# Nanobody variants against a DUF4314 domain-containing protein

Target, a DUF4314 domain-containing protein: MNAKIVELLKRRYPAGTRVRLLKMEDPNPVPVGMLGTVEDVDDIGSLIVQWDNGRQLHVLHGIDEVEKIDS

Starting nanobody, numbered sequentially along the chain: ELQLVESGGGLVQAGGSLTVSCAASGFTVSTYVMGWSRQAPGKERELVAFITRLGSTEYEDTVKGRFTISRDNAKNTLYLQMNSLKPEDTAMYYCARYDTEYRSRAYWGQGTQVTVSG

Folding the sequences together gives this model.
């Protein structure tokens, strides 16, 4: 794990950050446009997100995309 | 029982190439995000590359263009092809399985040593 990248992501996406899903590459994805709340950033730079539909599928850095939104 | 067994490490001269392998048992590699990490002596383990369940790949910037992660689903095996090796690539290389849903943690193999002499 690159600790500097993980630290930068934690600063950009602190717990409580509201996001909208823009892109997700997964066989069973959260739908594009879904809103969620960032809970943490893991050791590989993935965002741990509590999605408003109840899912907790992670956002993979470099692959999936989100945008911050105002709550 | 879940196992990740790395192999293929060794001593290689700078500029050379090496492939490391990770044989998985107890789960199917194509159903998880899989990756390679490395740890040099006295340093923190760092992500090198991962491959998603759909086959998309991502690389750490210093290895992009030189390393290729792949998998063979029939052999349930993950690979890292390393080209244009540099002394700074010297590390223990670990295979990892990443769960990408809440409460998940990475599962690691024992590692295989890659030593690049310059």
């Amino acid at each position: 794990m690159n600790a500097k990248i993980v630290e930068l992501l934690k600063r950009r996406y602190p717990a409580g950050t509201r996001v909208r899903l823009l892109k997700m590459e997964d066989p069973n994805p959260v739908p594009v446009g879904m809103l969620g709340t960032v809970e943490d950033v893991d050791d590989i730079g993935s965002l741990i997100v509590q999605w408003d539909n109840g899912r907790q599928l992670h956002v993979l850095h470099g692959i999936d995309e989100v945008e911050k939104i105002d709550s | 029982e879940l196992q990740l067994v790395e192999s293929g490490g060794g001593l290689v001269q700078a500029g050379g190439s090496l492939t490391v392998s990770c044989a998985a048992s107890g789960f199917t590699v194509s159903t998880y995000v899989m990756g390679w990490s490395r740890q040099a002596p006295g340093k923190e383990r760092e992500l090198v590359a991962f491959i998603t369940r759909l086959g998309s790949t991502e690389y750490e910037d210093t290895v992009k263009g030189r390393f290729t992660i792949s998998r063979d689903n029939a052999k349930n095996t993950l690979y890292l092809q390393m080209n244009s090796l540099k002394p700074e690539d010297t590390a223990m290389y670990y295979c990892a399985r990443y769960d990408t849903e809440y409460r998940s943690r990475a599962y690691w193999g024992q590692g295989t040593q890659v030593t690049v002499s310059g």

All structures and binding outcomes described here were computed, not measured.

## Phe50Val and Glu101Asp

The mutant combining Phe50Val and Glu101Asp scored below the starting design, which remained the parent. In the binder's CDR2, Phe50 had rested on target Ile63, while Glu101 in CDR3 had formed a salt bridge with target Arg55 and a hydrogen bond to the Gln56 backbone. Shorter side chains may have fallen short of these partners, but the mutant could not be placed reliably, and neither edit was tested alone.

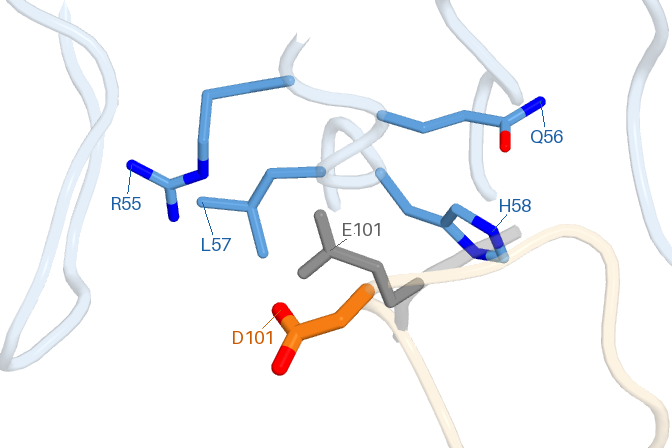
Glu101Asp is shown with target Arg55, Gln56, Leu57 and His58, with the old side chain gray, the new one orange and target residues blue. In every panel, a dashed line is a polar contact in that particular model; the discussion ignores those that don't recur across predictions.

## Thr52Asp

Thr52Asp was predicted to diminish binding sharply. The parent's CDR2 threonine lay against target Ile63, and the mutant had no dependable bound position. A carboxylate probably suited this hydrophobic patch poorly.

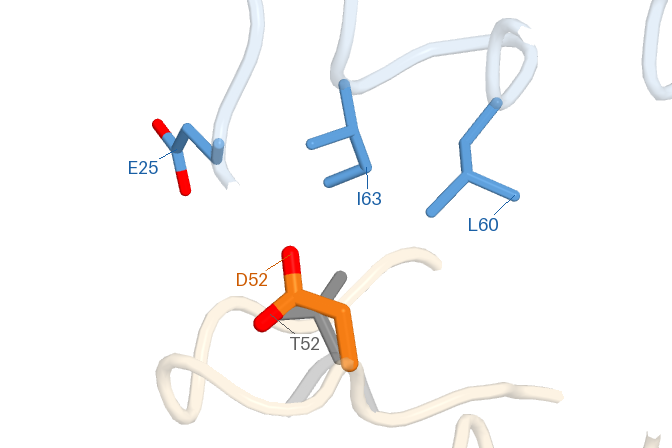
Thr52Asp is overlaid on the parent's pose beside target Glu25, Leu60 and Ile63.

## Val33Asn

With Val33Asn, the nanobody was much less likely to bind, by the model. This CDR1 valine had only grazed target Leu60, and the mutant's placement was uncertain. So light a contact did not readily explain so large a loss.

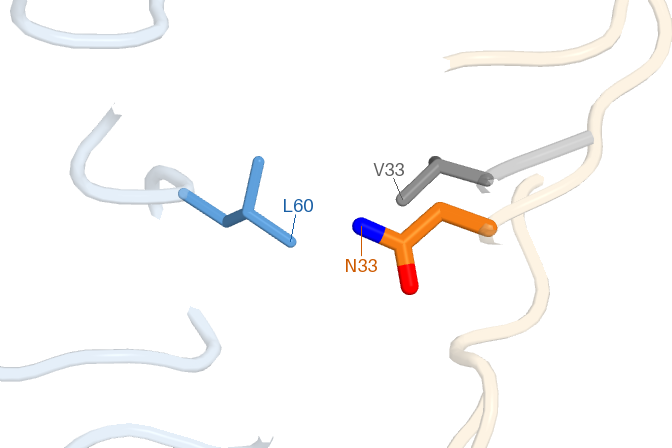
Val33Asn is shown next to target Leu60.

## Tyr98Met

Tyr98Met was computed to be highly unfavorable. The CDR3 tyrosine had packed against target Ile44, and no convincing complex emerged with methionine. A flexible chain may have been a poor substitute for the broad, rigid ring.

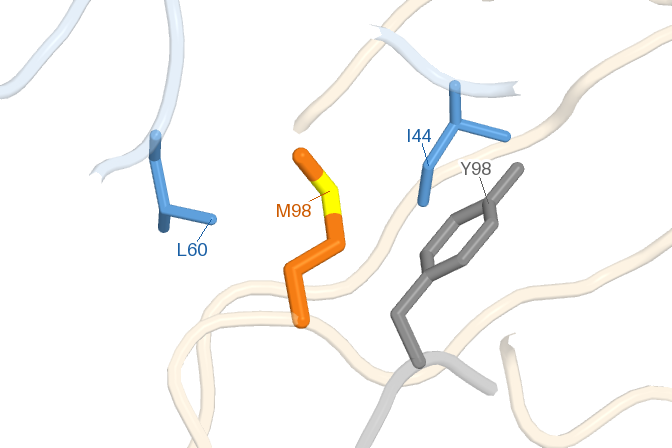
Tyr98Met appears with target Ile44 and Leu60.

## Arg53Tyr

The Arg53Tyr mutant was expected to be a weaker binder. In CDR2, tyrosine kept the contact with target Pro27 but replaced the salt bridge to Asp26 with a hydrogen bond and packing. Binder Leu54 lost its packing on target Asp26 and Pro27, as did binder Thr100 on target His58. These losses apparently outweighed a new backbone hydrogen bond between binder Tyr102 and target Gln56.

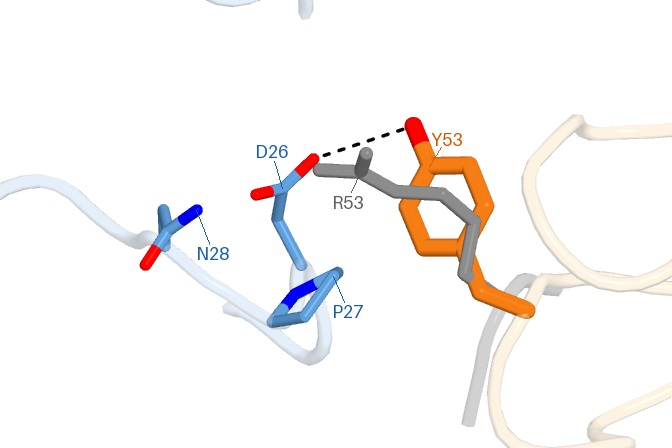
Arg53Tyr is drawn with target Asp26, Pro27 and Asn28.

## Tyr102Ser

Tyr102Ser was predicted to boost binding, and this mutant became the parent. The CDR3 tyrosine had leaned on target Gln56, whereas serine hydrogen-bonded through its backbone to target His58. Binder Glu101 also let go of target Gln56. Removing the bulky ring may have allowed the loop to settle better against the target.

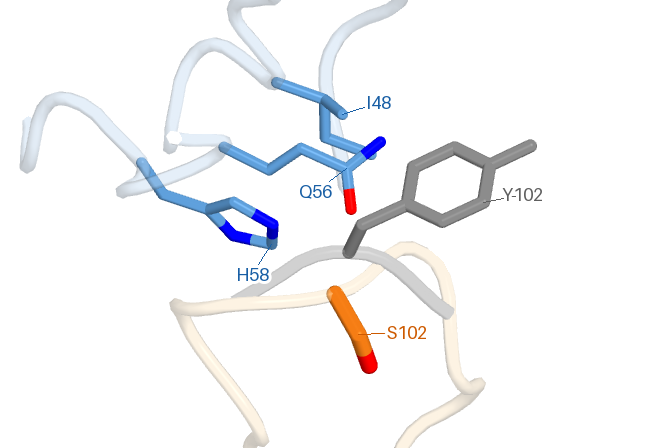
Tyr102Ser is shown among target Ile48, Gln56 and His58.

## Leu54Arg and Thr100Ala

Together, Leu54Arg and Thr100Ala scored far below the new parent. Binder Leu54 had covered the target loop from Glu25 to Pro27, and binder Thr100 had met target His58 through packing and a backbone hydrogen bond. Without a trustworthy structure for the mutant, the loss could not be traced to either site.

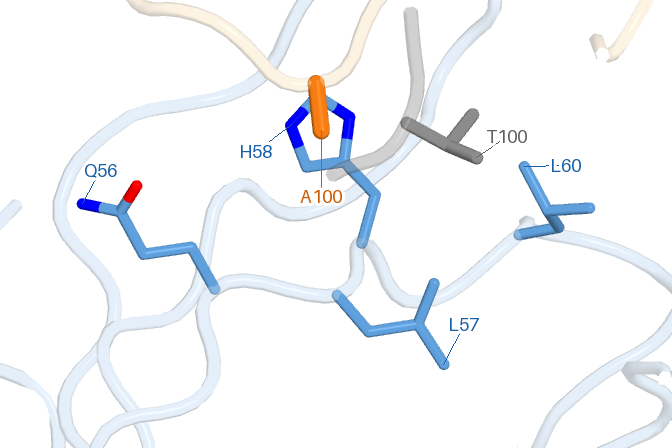
Thr100Ala is overlaid on the parent's pose near target Gln56, Leu57, His58 and Leu60.

## Tyr98Leu

Tyr98Leu was expected to make a much weaker binder. As with methionine, replacing the ring that lay on target Ile44 left the binding mode unresolved. Hydrophobicity alone seemed insufficient at this position.

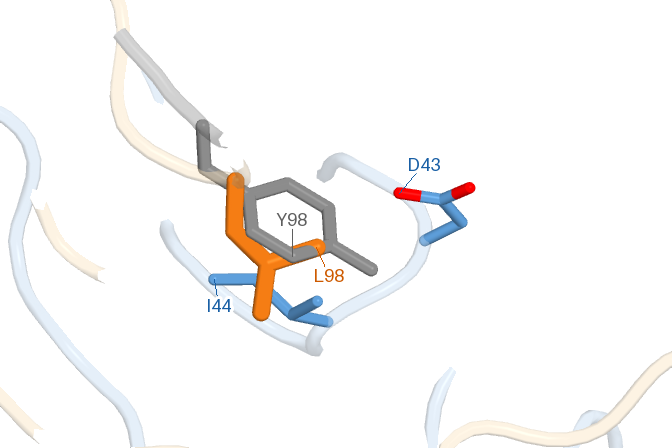
Tyr98Leu is superimposed on the parent's pose beside target Asp43 and Ile44.

## Arg103Asn

Arg103Asn scored about level with the parent and was not kept. The CDR3 arginine had formed salt bridges with target Glu39 and Asp40, on a strand, while asparagine packed against target Ile48 instead. That contact may have offset the lost charge pairing in this particular background.

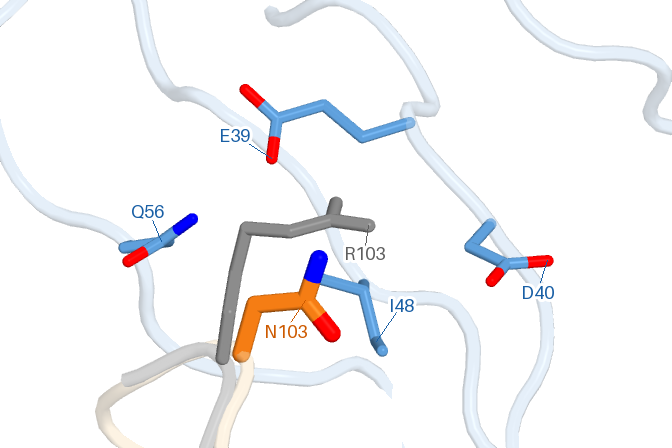
Arg103Asn appears with target Glu39, Asp40, Ile48 and Gln56.

## Thr100Asn

Thr100Asn was computed to be roughly neutral, so the parent stood. Asparagine preserved the packing and the backbone-to-backbone hydrogen bond with target His58, and binder Glu101 regained contact with target Gln56. Another small polar side chain could apparently do the same job.

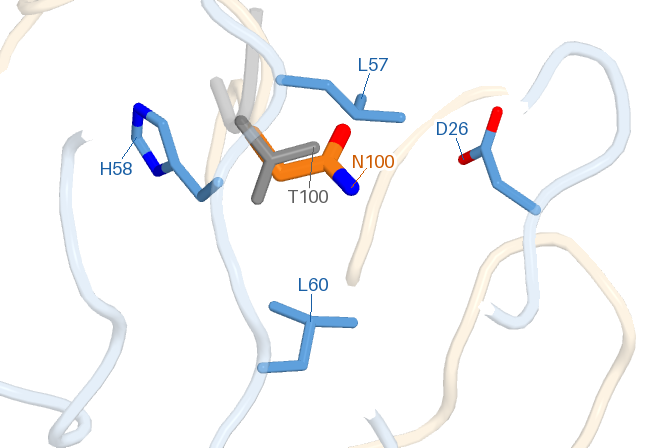
Thr100Asn is drawn with target Asp26, Leu57, His58 and Leu60.

## Glu58Tyr and Arg105Glu

The mutant with Glu58Tyr and Arg105Glu scored above the parent, and both edits were carried forward. Binder Glu58 in CDR2 had touched target Gly62 and Ile63, whereas tyrosine lay against His61 and Gly62 of that loop. Binder Val33 and Phe50 gained packing on target Leu60, although framework Leu47 lost a backbone hydrogen bond with target Met1.

Binder position 105 in CDR3 had no persistent target contact before or after. Better packing around the tyrosine was thus a plausible explanation, but the charge reversal could also have contributed.

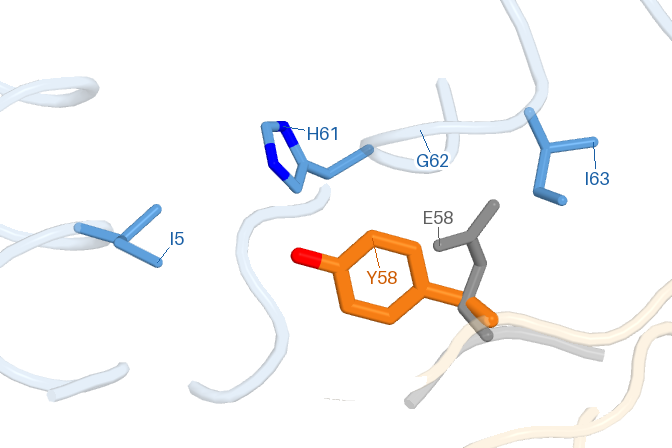
Glu58Tyr is shown with target Ile5, His61, Gly62 and Ile63.

## Arg103Asn again

Made on the new parent, Arg103Asn was predicted to diminish binding greatly. It again removed the arginine paired with target Glu39 and Asp40, but this time no reliable complex was found. The contacts did not explain the difference, a reminder that an edit tolerated in one background may not transfer to another.

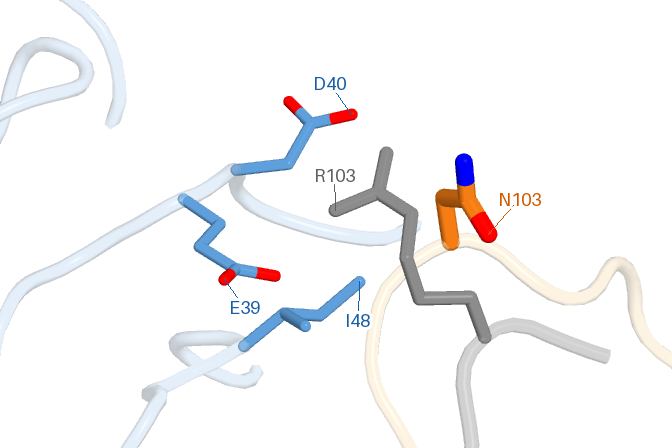
Arg103Asn is overlaid on the parent's pose beside target Glu39, Asp40 and Ile48.

## Phe50Trp

By the model, the Phe50Trp mutant was far less likely to bind. Tryptophan retained the contacts with target Leu60 and Ile63 and also reached Ile44. However, binder Leu47 lost its hold on target Ile44, and binder Val33 on target Leu60. The larger ring probably crowded out its neighbors.

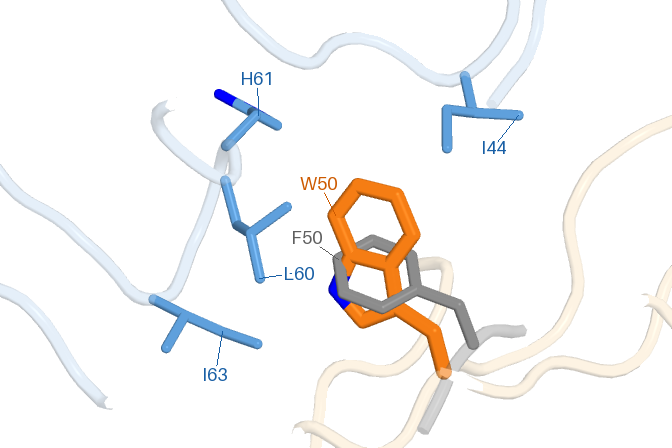
Phe50Trp appears among target Ile44, Leu60, His61 and Ile63.

## Thr100Ala and Ser102Gly

Combining Thr100Ala with Ser102Gly was computed to be strongly unfavorable. Both binder positions kept their backbone hydrogen bonds to target His58, but alanine lacked the threonine's packing on it. That loss, extra loop flexibility from glycine, or both could have been responsible.

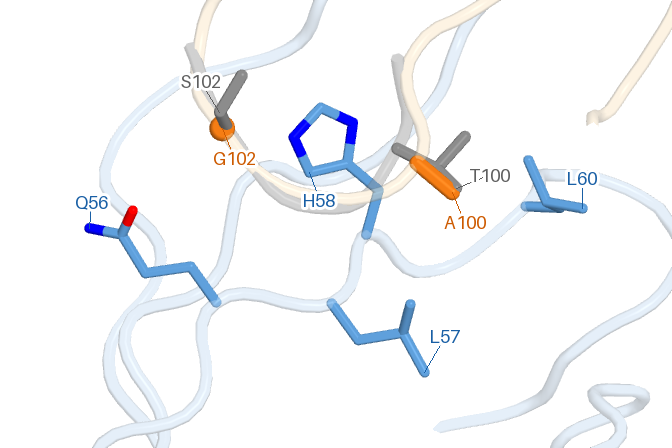
Thr100Ala and Ser102Gly are shown with target Gln56, Leu57, His58 and Leu60.

## Leu54Lys and Ser56His

Leu54Lys with Ser56His was expected to give a weaker binder. Lysine added a hydrogen bond to the backbone of target Glu25 but lost the leucine's packing on Asp26. Histidine, like serine, hydrogen-bonded to target Glu25, and also packed on it. Binder Thr52 switched from target Ile63 to Glu25, suggesting that CDR2 gained contact with the acidic loop at the expense of hydrophobic packing.

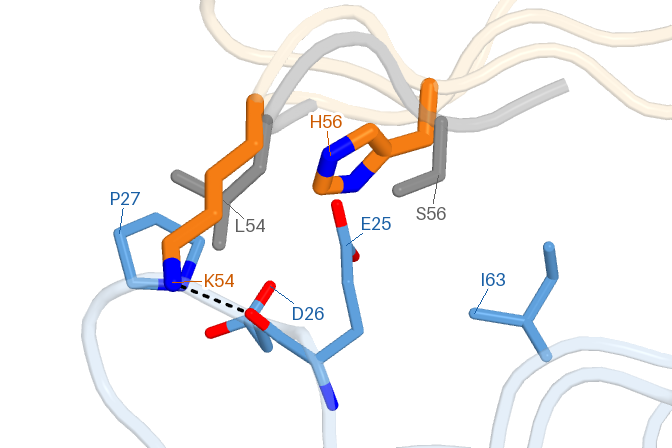
Leu54Lys and Ser56His are drawn with target Glu25, Asp26, Pro27 and Ile63.

## Tyr58Ser and Asp99His

The Tyr58Ser and Asp99His mutant scored far below the parent. Where tyrosine had covered target His61 and Gly62, serine merely brushed His61 and Ile63. In CDR3, His99 made a backbone hydrogen bond to target His58, which aspartate had scarcely reached. Binder Glu101 re-engaged target Gln56, while binder Thr100 lost its packing on target His58. Lost packing may have outweighed the new hydrogen bonds, though the edits' effects could not be separated.

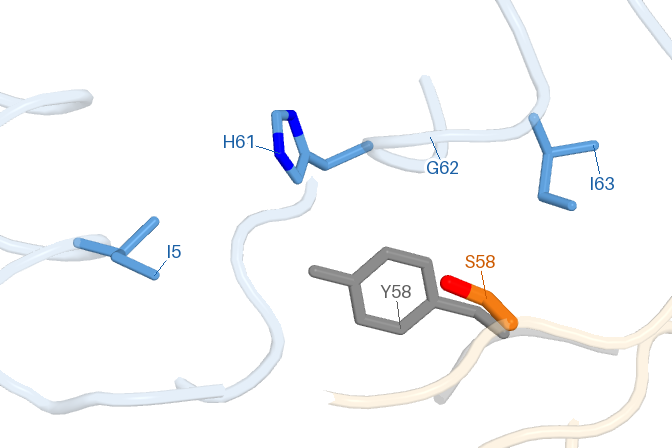
Tyr58Ser appears with target Ile5, His61, Gly62 and Ile63.

## Tyr58Leu and Ser102Asp

Tyr58Leu and Ser102Asp together were predicted to diminish binding severely. Leucine lay on target Gly62 and Ile63 rather than His61 and Gly62, and binder Val33 and Thr52 lost contact with target Leu60. Aspartate kept the backbone hydrogen bond to target His58 but added a negative charge. Either looser packing or that charge could have been costly.

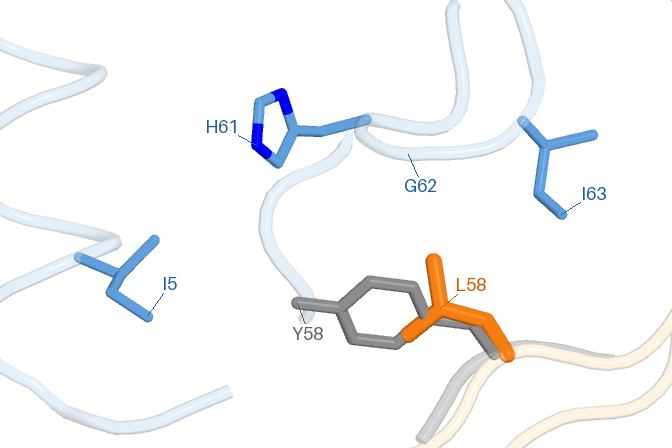
Tyr58Leu is shown beside target Ile5, His61, Gly62 and Ile63.

## Arg103Ile

Arg103Ile left the nanobody much less likely to bind, by the model. Isoleucine could not replace the salt bridges to target Glu39 and Asp40, and the mutant had no well-defined bound position. This parent appeared to depend on that charge pairing.

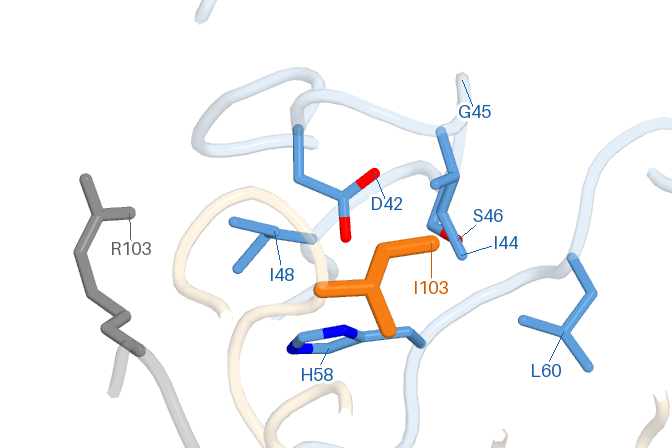
Arg103Ile is overlaid on the parent's pose near target residues including Asp42, Ile44, Ile48 and His58.

## The final design and the target's preferences

The best design carried Tyr102Ser, Glu58Tyr and Arg105Glu. It scored far above the start, although its interface was predicted with only moderate confidence.

Final sequence: ELQLVESGGGLVQAGGSLTVSCAASGFTVSTYVMGWSRQAPGKERELVAFITRLGSTYYEDTVKGRFTISRDNAKNTLYLQMNSLKPEDTAMYYCARYDTESRSEAYWGQGTQVTVSG

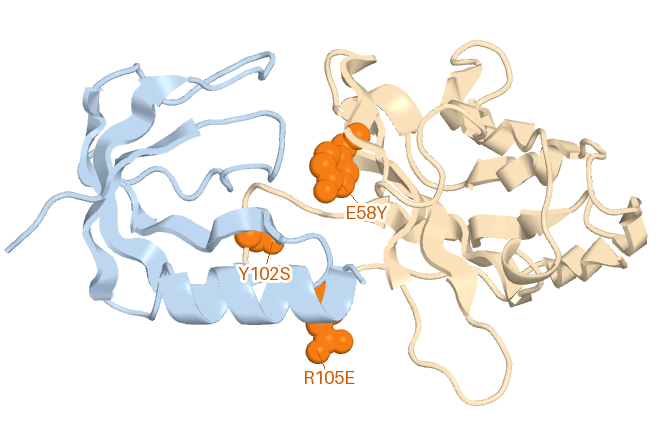
The final complex is shown with the target pale blue, the binder pale orange and the side chains that differ from the start as orange spheres.

The predictions favored a closely fitted, largely hydrophobic surface, with binder Val33, Phe50 and Thr52 on the target's Leu60 and Ile63 patch, and binder Leu47 and Tyr98 on target Ile44. They preferred tyrosine to methionine or leucine at binder position 98. Tyrosine also seemed to suit position 58, against target His61 and Gly62, though that evidence came only from paired edits.

Around this surface, they favored binder Arg53 opposite target Asp26, binder Leu54 and Ser56 along the same loop, and, in the final background, binder Arg103 opposite target Glu39 and Asp40. Small polar residues suited the CDR3 stretch whose backbone bonded to target His58: threonine or asparagine at 100 and serine at 102.

The predictions argued against asparagine at binder position 33, aspartate at 52, a larger ring at 50, and removing either salt-bridging arginine. Nor did they reward extra hydrogen bonds when existing packing was lost across several neighboring residues.